# Editing a nanobody against a Bacteroidota response regulator

The target, a response regulator from Bacteroidota: MANEDKKIFICDDDQGILDVLEIILESQGYMIFKEIDSTLLFNKLKEEKGDLLLLDLWMPVLSGHELINIIRKDPQTKKLPIIVLSASRNEKDMALNAGANQFISKPFDMDEIITSVEKIIK

The starting nanobody, numbered sequentially rather than by an antibody scheme: EVQLVESGGGLVQAGGSLRLSCAASGRTDSITSMGWFRQAPGKERTFVARIGWSDGSTYYADSVKGRFTISRDNAKNTVYLQMNSLKPEDTAIYYCAAKTLDPSLIIADYWGQGTQVTVSS

Backbone model:
Amino acid sequence: MANEDKKIFICDDDQGILDVLEIILESQGYMIFKEIDSTLLFNKLKEEKGDLLLLDLWMPVLSGHELINIIRKDPQTKKLPIIVLSASRNEKDMALNAGANQFISKPFDMDEIITSVEKIIK
Amino acid sequence: EVQLVESGGGLVQAGGSLRLSCAASGRTDSITSMGWFRQAPGKERTFVARIGWSDGSTYYADSVKGRFTISRDNAKNTVYLQMNSLKPEDTAIYYCAAKTLDPSLIIADYWGQGTQVTVSS
Repeated sequence: MANEDKKIFICDDDQGILDVLEIILESQGYMIFKEIDSTLLFNKLKEEKGDLLLLDLWMPVLSGHELINIIRKDPQTKKLPIIVLSASRNEKDMALNAGANQFISKPFDMDEIITSVEKIIK
Repeated sequence: EVQLVESGGGLVQAGGSLRLSCAASGRTDSITSMGWFRQAPGKERTFVARIGWSDGSTYYADSVKGRFTISRDNAKNTVYLQMNSLKPEDTAIYYCAAKTLDPSLIIADYWGQGTQVTVSS
């Protein structure tokens, strides 16, 4: 499939959500890297070059927009496409201002995530 | 859909304790985790604590570790936040939140209306 070389990182503090997103996106041919701990994500992004980050903003410690800022400042990761997943318009504005490429509003279904990933990762 | 109702907020002196409750109703079988966030005046909403629904795992913000405890009632869809050794900087509106994944694989978040906690010096 055209997606076989594409690596997607998913960061969410809920293991069940990570597992479902992995199954769905692997069915589309992507290679998936899950991270439940947002404080470990940035180092993993530098160790393994990714093609897309799916980032849930309901996470502990490091807020989603702070994490996006860190990613955008590092030469190895500054161009990484980032889709944020959020329930709030305020979080959308903060994430996009920090450098996210797209925002998906909760609630969302699997067709929405598949379509959004396909559009940005080409 | 899930409805969340917080209770137990109030005014307390520094060093005191307070217990917040969050009752979930509606499609509670879809809940995968619940937690607490707080928002101080003029600040963004920040994470406080969460508890995973199936595994009971807990996670805390560094600013509250050792002082706050999140727990749940196994027989009810209720989550608690026991807040001990309260400081004036803990003053905020505390919001209950739930993550859900329903059988149709729809991912959603739900939020309560919040309960005020004020810690006086």

Nothing here was measured; every structure and every effect on binding was predicted.

## L105I and D109S

Under L105I and D109S, the predicted affinity moved downward, leaving the starting design as the running best. In the binder's CDR3, L105 had rested against target V20 and M110, whereas isoleucine only grazed that surface. Binder D109 had formed a salt bridge with target K106, at the price of sitting near the like-charged target D56; serine offered K106 a hydrogen bond instead. Poorer packing or the lost ion pair could have been responsible.

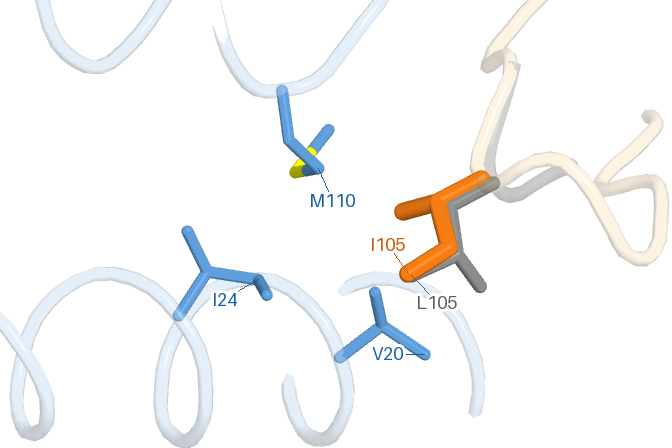
L105I beside target V20, I24 and M110, with the old side chain gray, the new one orange and target residues blue. Each close-up shows one of several predicted models, with close polar atoms joined by dashes; the text counts only contacts that most of the models share.

## S33G and A98F

With S33G and A98F, the binder's modelled hold loosened, and neither edit was kept. S33 in CDR1 had hydrogen-bonded to target D14, and that bond disappeared with the hydroxyl. In CDR3, A98 had brushed target W58, yet the larger phenylalanine found no stable contact. Binder L101 picked up target I17, but that apparently did not offset the losses.

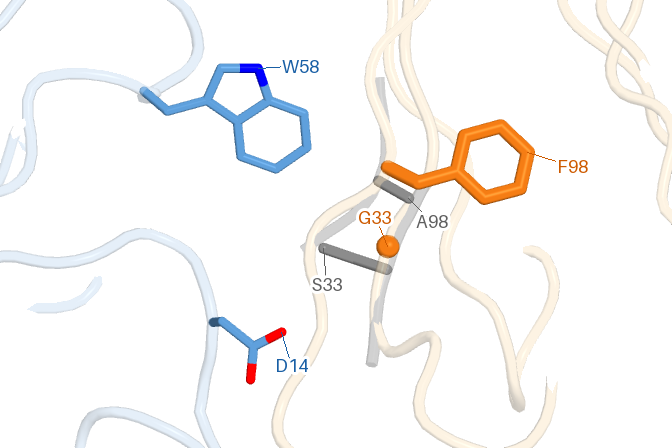
S33G and A98F with target D14 and W58.

## R50S and I107L

The R50S, I107L variant was predicted to be a weaker binder than the running best and was dropped. R50 in CDR2 had held target D13 through a salt bridge and a hydrogen bond to its backbone, neither of which the short, neutral serine supplied. In CDR3, I107 had nestled among target I17, L21, K106, F108 and M110. Leucine preserved the main-chain hydrogen bond with F108 but packed against only I17 and F108, suggesting that the position of the side-chain branch mattered.

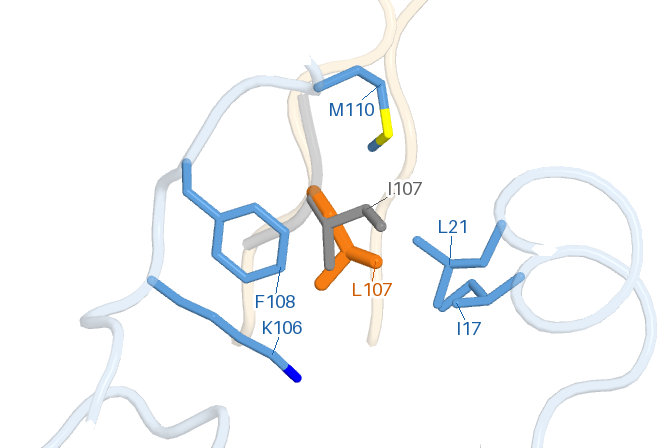
I107L among target I17, L21, K106, F108 and M110.

## G35S, L101V, L105F and A108S

For G35S, L101V, L105F and A108S, the computed binding verdict was favorable, and this variant became the running best. In CDR3, V101 lay against target I17 as well as V20, while F105 kept target V20 and exchanged M110 for I24. Binder T32 also reached target G16, and binder S33 added a backbone hydrogen bond to target D14.

There were losses too. S35 in CDR1 gave up glycine's faint contact with target W58, and S108 in CDR3 only skimmed target P107, where alanine had packed. Binder A97 and K99 came off W58, and binder I107 off M110. Better coverage of the target helix bearing I17, V20 and I24 plausibly outweighed all this, though no single edit could be credited.

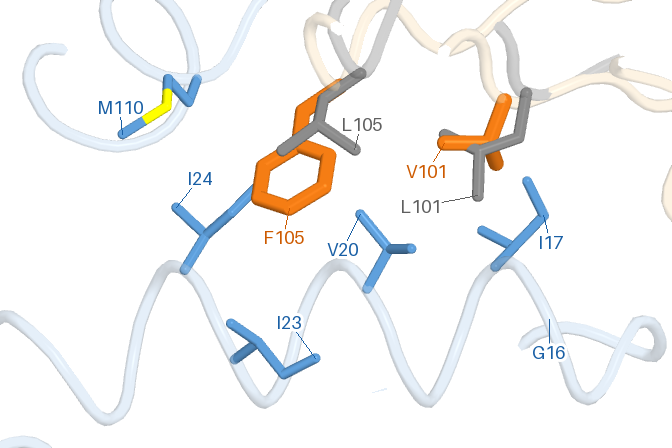
L105F and L101V with target G16, I17, V20, I23, I24 and M110.

## T32G and S108T

The predicted effect of T32G and S108T on binding was strongly negative, so both were discarded. T32 in CDR1 had hydrogen-bonded to target D14 and leaned on G16; glycine did neither. Binder T108 actually restored packing against target P107, which made the stripped side chain at position 32 the likelier cause.

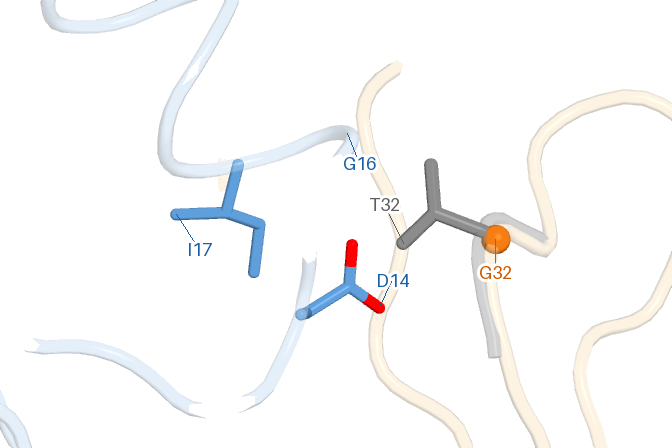
T32G beside target D14, G16 and I17.

## G52N, W53L, S57R and F105G

Under G52N, W53L, S57R and F105G, the computed affinity fell steeply, and the running best stood. The CDR2 positions 52, 53 and 57 had made no lasting contact, and the edits brought only glancing ones, such as binder N52 and R57 with target Q15. Removing the ring of binder F105 gave up its packing on target V20 and I24. Binder V101 also lost target I17, and binder R50 its hydrogen bond to the target D13 backbone. Uncovering the hydrophobic helix face was probably costly.

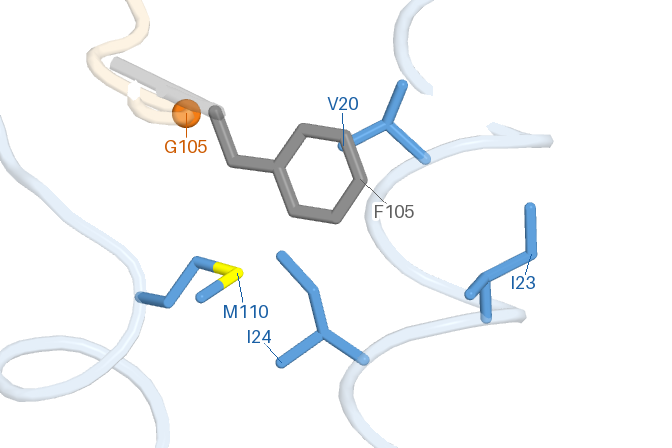
F105G with target V20, I23, I24 and M110.

## T32S and D109S

With T32S and D109S, the predicted hold on the target tightened, and both edits were carried forward. Binder S32 no longer packed against target G16 but kept the hydrogen bond to D14. Binder S109 replaced the salt bridge to target K106 with a hydrogen bond, removing a negative charge from beside target D56. Binder K99 was no longer close to the like-charged K106 and gained a hydrogen bond to the target W58 backbone, while binder F105 added target I23 and binder S108 settled onto target P107.

Relief of charge repulsion was a reasonable explanation. D109S had fared worse alongside L105I, so either that partner had been the liability or the serine depended on its surroundings.

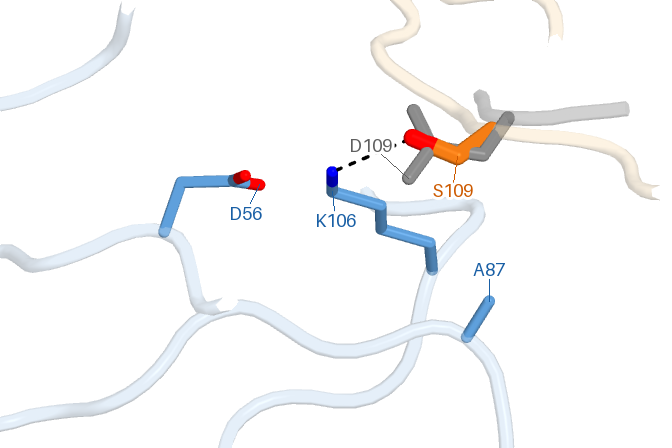
D109S with target D56, A87 and K106.

## S32N, F105Y, I107L and S108V

The variant carrying S32N, F105Y, I107L and S108V was predicted to bind far more weakly than the running best and was set aside. It could not be placed reliably on the target, so its new contacts were unknown. The edits put at risk the bond from binder S32 to target D14, along with CDR3 packing on the target helix, F108 and P107. Each was chemically modest, but together they were poorly tolerated.

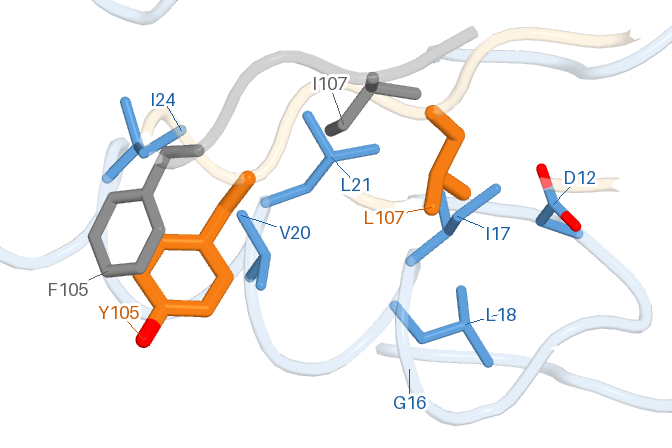
I107L and F105Y, laid onto the earlier design's pose, with target D12, G16, I17, L18, V20, L21 and I24.

## S32F and F105L

For S32F and F105L, the predicted verdict was strongly unfavorable, and neither was retained. No trustworthy binding arrangement emerged. Phenylalanine at binder position 32 had no hydroxyl to offer target D14, and leucine at 105 removed the ring that had spanned target V20, I23 and I24. Since the starting design had accommodated L105, suspicion fell more on S32F.

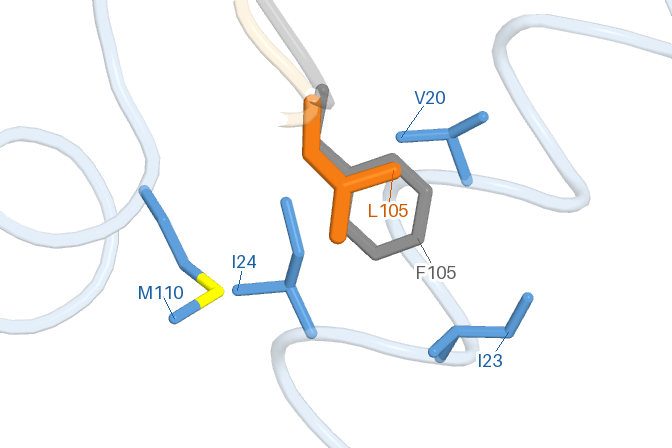
F105L with target V20, I23, I24 and M110.

## S33R, K99Y, T100I and I106F

The computed effect of S33R, K99Y, T100I and I106F was severely negative, and the running best stayed. K99 in CDR3 had made salt bridges with target D12, D13 and D56, an acidic cluster whose charge tyrosine could not balance. Binder S33 had hydrogen-bonded to target D14, whereas binder T100 and I106 had been peripheral. Losing the lysine was an obvious suspect, but the complex was too uncertain to show what had replaced those contacts.

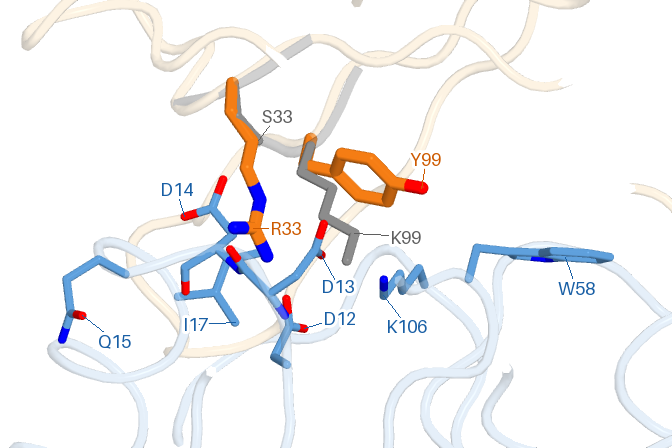
K99Y and S33R, superposed on the earlier design's pose, with target D12, D13, D14, Q15, I17, W58 and K106.

## V101L and S109D

Under V101L and S109D, both returns to starting residues, the predicted affinity dropped sharply, and the pair was rejected. Binder L101 contacted target V20 as valine had. Binder D109 regained its salt bridge with target K106 but again sat near target D56. Meanwhile binder K99 lost its bond to the target W58 backbone, and binder F105 lost target I23. The result suggested that a salt bridge can be a poor bargain when it brings acids together.

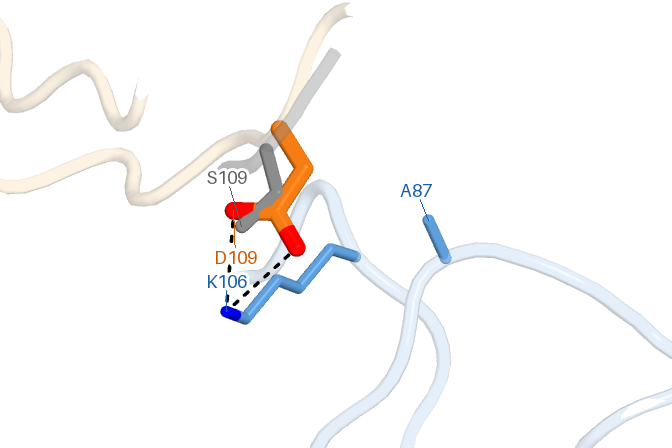
S109D beside target A87 and K106.

## S32L and S109G

With S32L and S109G, the modelled hold loosened greatly, so both binder serines stayed. They had hydrogen-bonded to target D14 and K106, respectively, and neither replacement had a polar side chain to do so. That reading rested on chemistry, because the variant had no dependable placement on the target.

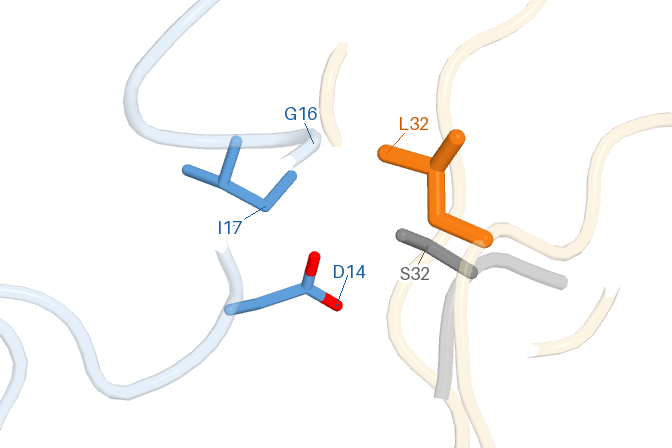
S32L with target D14, G16 and I17.

## S108R and S109N

The S108R, S109N variant was computed to be a much weaker binder than the running best and went no further. Binder R108 still lay against target P107, and binder N109 both hydrogen-bonded to and packed against target K106. Binder F105 lost target I23, but binder Y59 and I107 gained target V61 and K106, respectively. These contacts did not explain so large a fall.

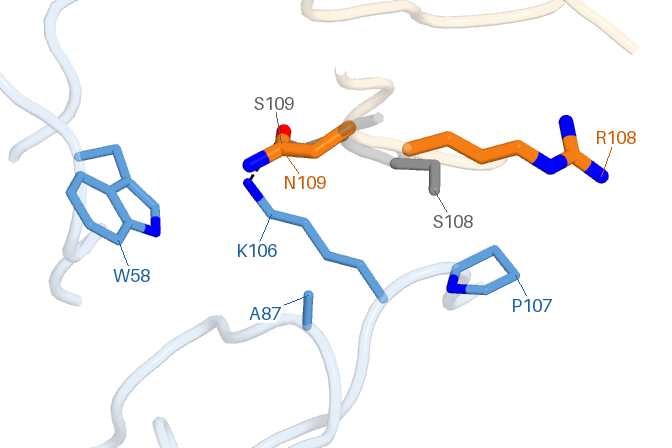
S109N and S108R with target W58, A87, K106 and P107.

## K99N and V101T

For K99N and V101T, the modelled verdict was heavily unfavorable, and both were left behind. Binder N99 hydrogen-bonded to target D14 and still touched I17, but the salt bridges to D12, D13 and D56 were gone. Backbone hydrogen bonds linking binder S33 to D14 and binder R50 to D13 went too, as did the packing of binder R45 on target W58. Binder T101 covered target I17 and V20, and other packing appeared, including binder W111 on target A87. Those additions seemed a poor substitute for a positive charge among the aspartates.

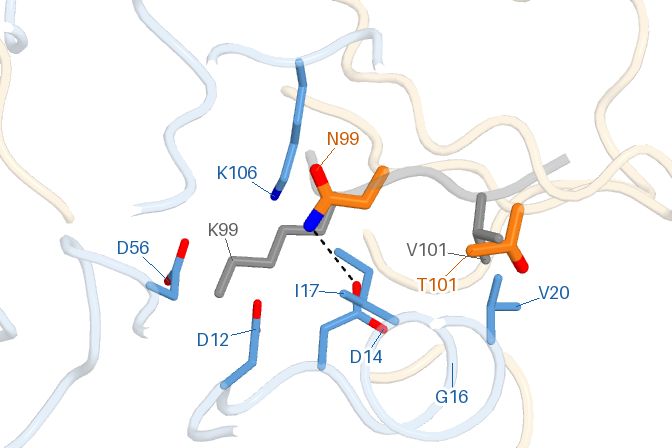
K99N and V101T with target D12, D14, G16, I17, V20, D56 and K106.

## R50Y and I107E

The predicted effect of R50Y and I107E was strongly negative, leaving the running best unchanged. Tyrosine removed the binder charge paired with target D13, while glutamate put a carboxylate where isoleucine had sat among target I17, V20, L21 and F108. Burying an unpaired charge is generally expensive, but without a reliable model of the complex, either edit could have been at fault.

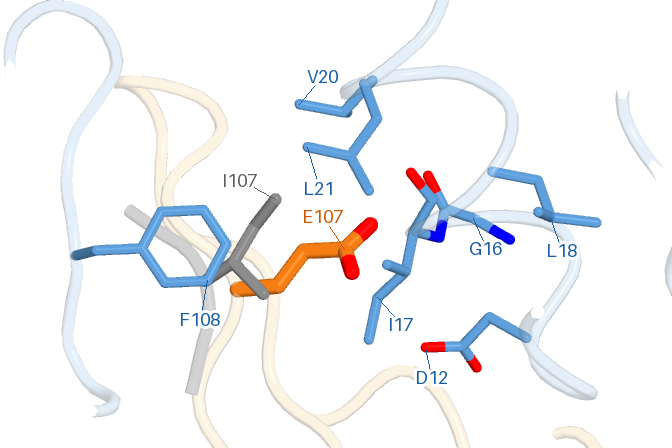
I107E, placed on the earlier design's pose, with target D12, G16, I17, L18, V20, L21 and F108.

## G52S and A97L

Under G52S and A97L, the predicted affinity moved upward, and the variant became the running best. In CDR2, S52 made no persistent contact, just like the glycine before it. At the base of CDR3, L97 just reached target W58, where alanine had lacked any stable contact, and binder Y59 gained packing on target V61. These small changes did not clearly account for the gain.

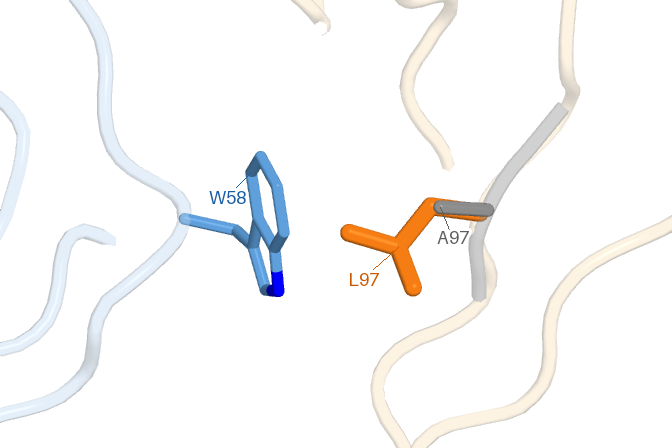
A97L beside target W58.

## The final design

That last variant was the overall best and was predicted to bind far better than the start. It carried T32S, G35S, G52S, A97L, L101V, L105F, A108S and D109S, and its interface was modelled with confidence.

Its sequence: EVQLVESGGGLVQAGGSLRLSCAASGRTDSISSMSWFRQAPGKERTFVARISWSDGSTYYADSVKGRFTISRDNAKNTVYLQMNSLKPEDTAIYYCLAKTVDPSFIISSYWGQGTQVTVSS

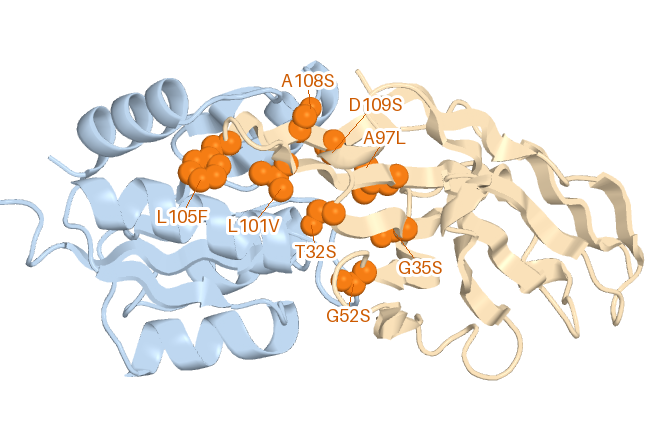
The whole final complex, with the target pale blue, the binder pale orange and side chains that differ from the start as orange spheres.

## What this target wants from a binder

The predictions favored positive charge facing the target's aspartates: lysine at binder position 99 for D12, D13 and D56, and arginine at 50 for D13. Nearby they favored small hydroxyl side chains, with binder serines 32 and 33 bonding to target D14, and serine 109 engaging target K106 without bringing an acid close to D56.

On the hydrophobic side, they favored binder V101 on target V20, F105 across target V20, I23 and I24, and I107 among target I17, V20, L21 and F108, with its backbone bonded to F108. The framework contributed as well, although these positions were never varied: binder F37, R45 and W111 met target W58, and binder F47 and Y59 met target P60.

Because edits always came in combination, the cautions are inferences. The predictions disfavored variants that neutralized binder position 50 or 99, removed the hydroxyl at 32 or 33, replaced phenylalanine at 105, put leucine or glutamate at 107, or enlarged the serines at 108 and 109.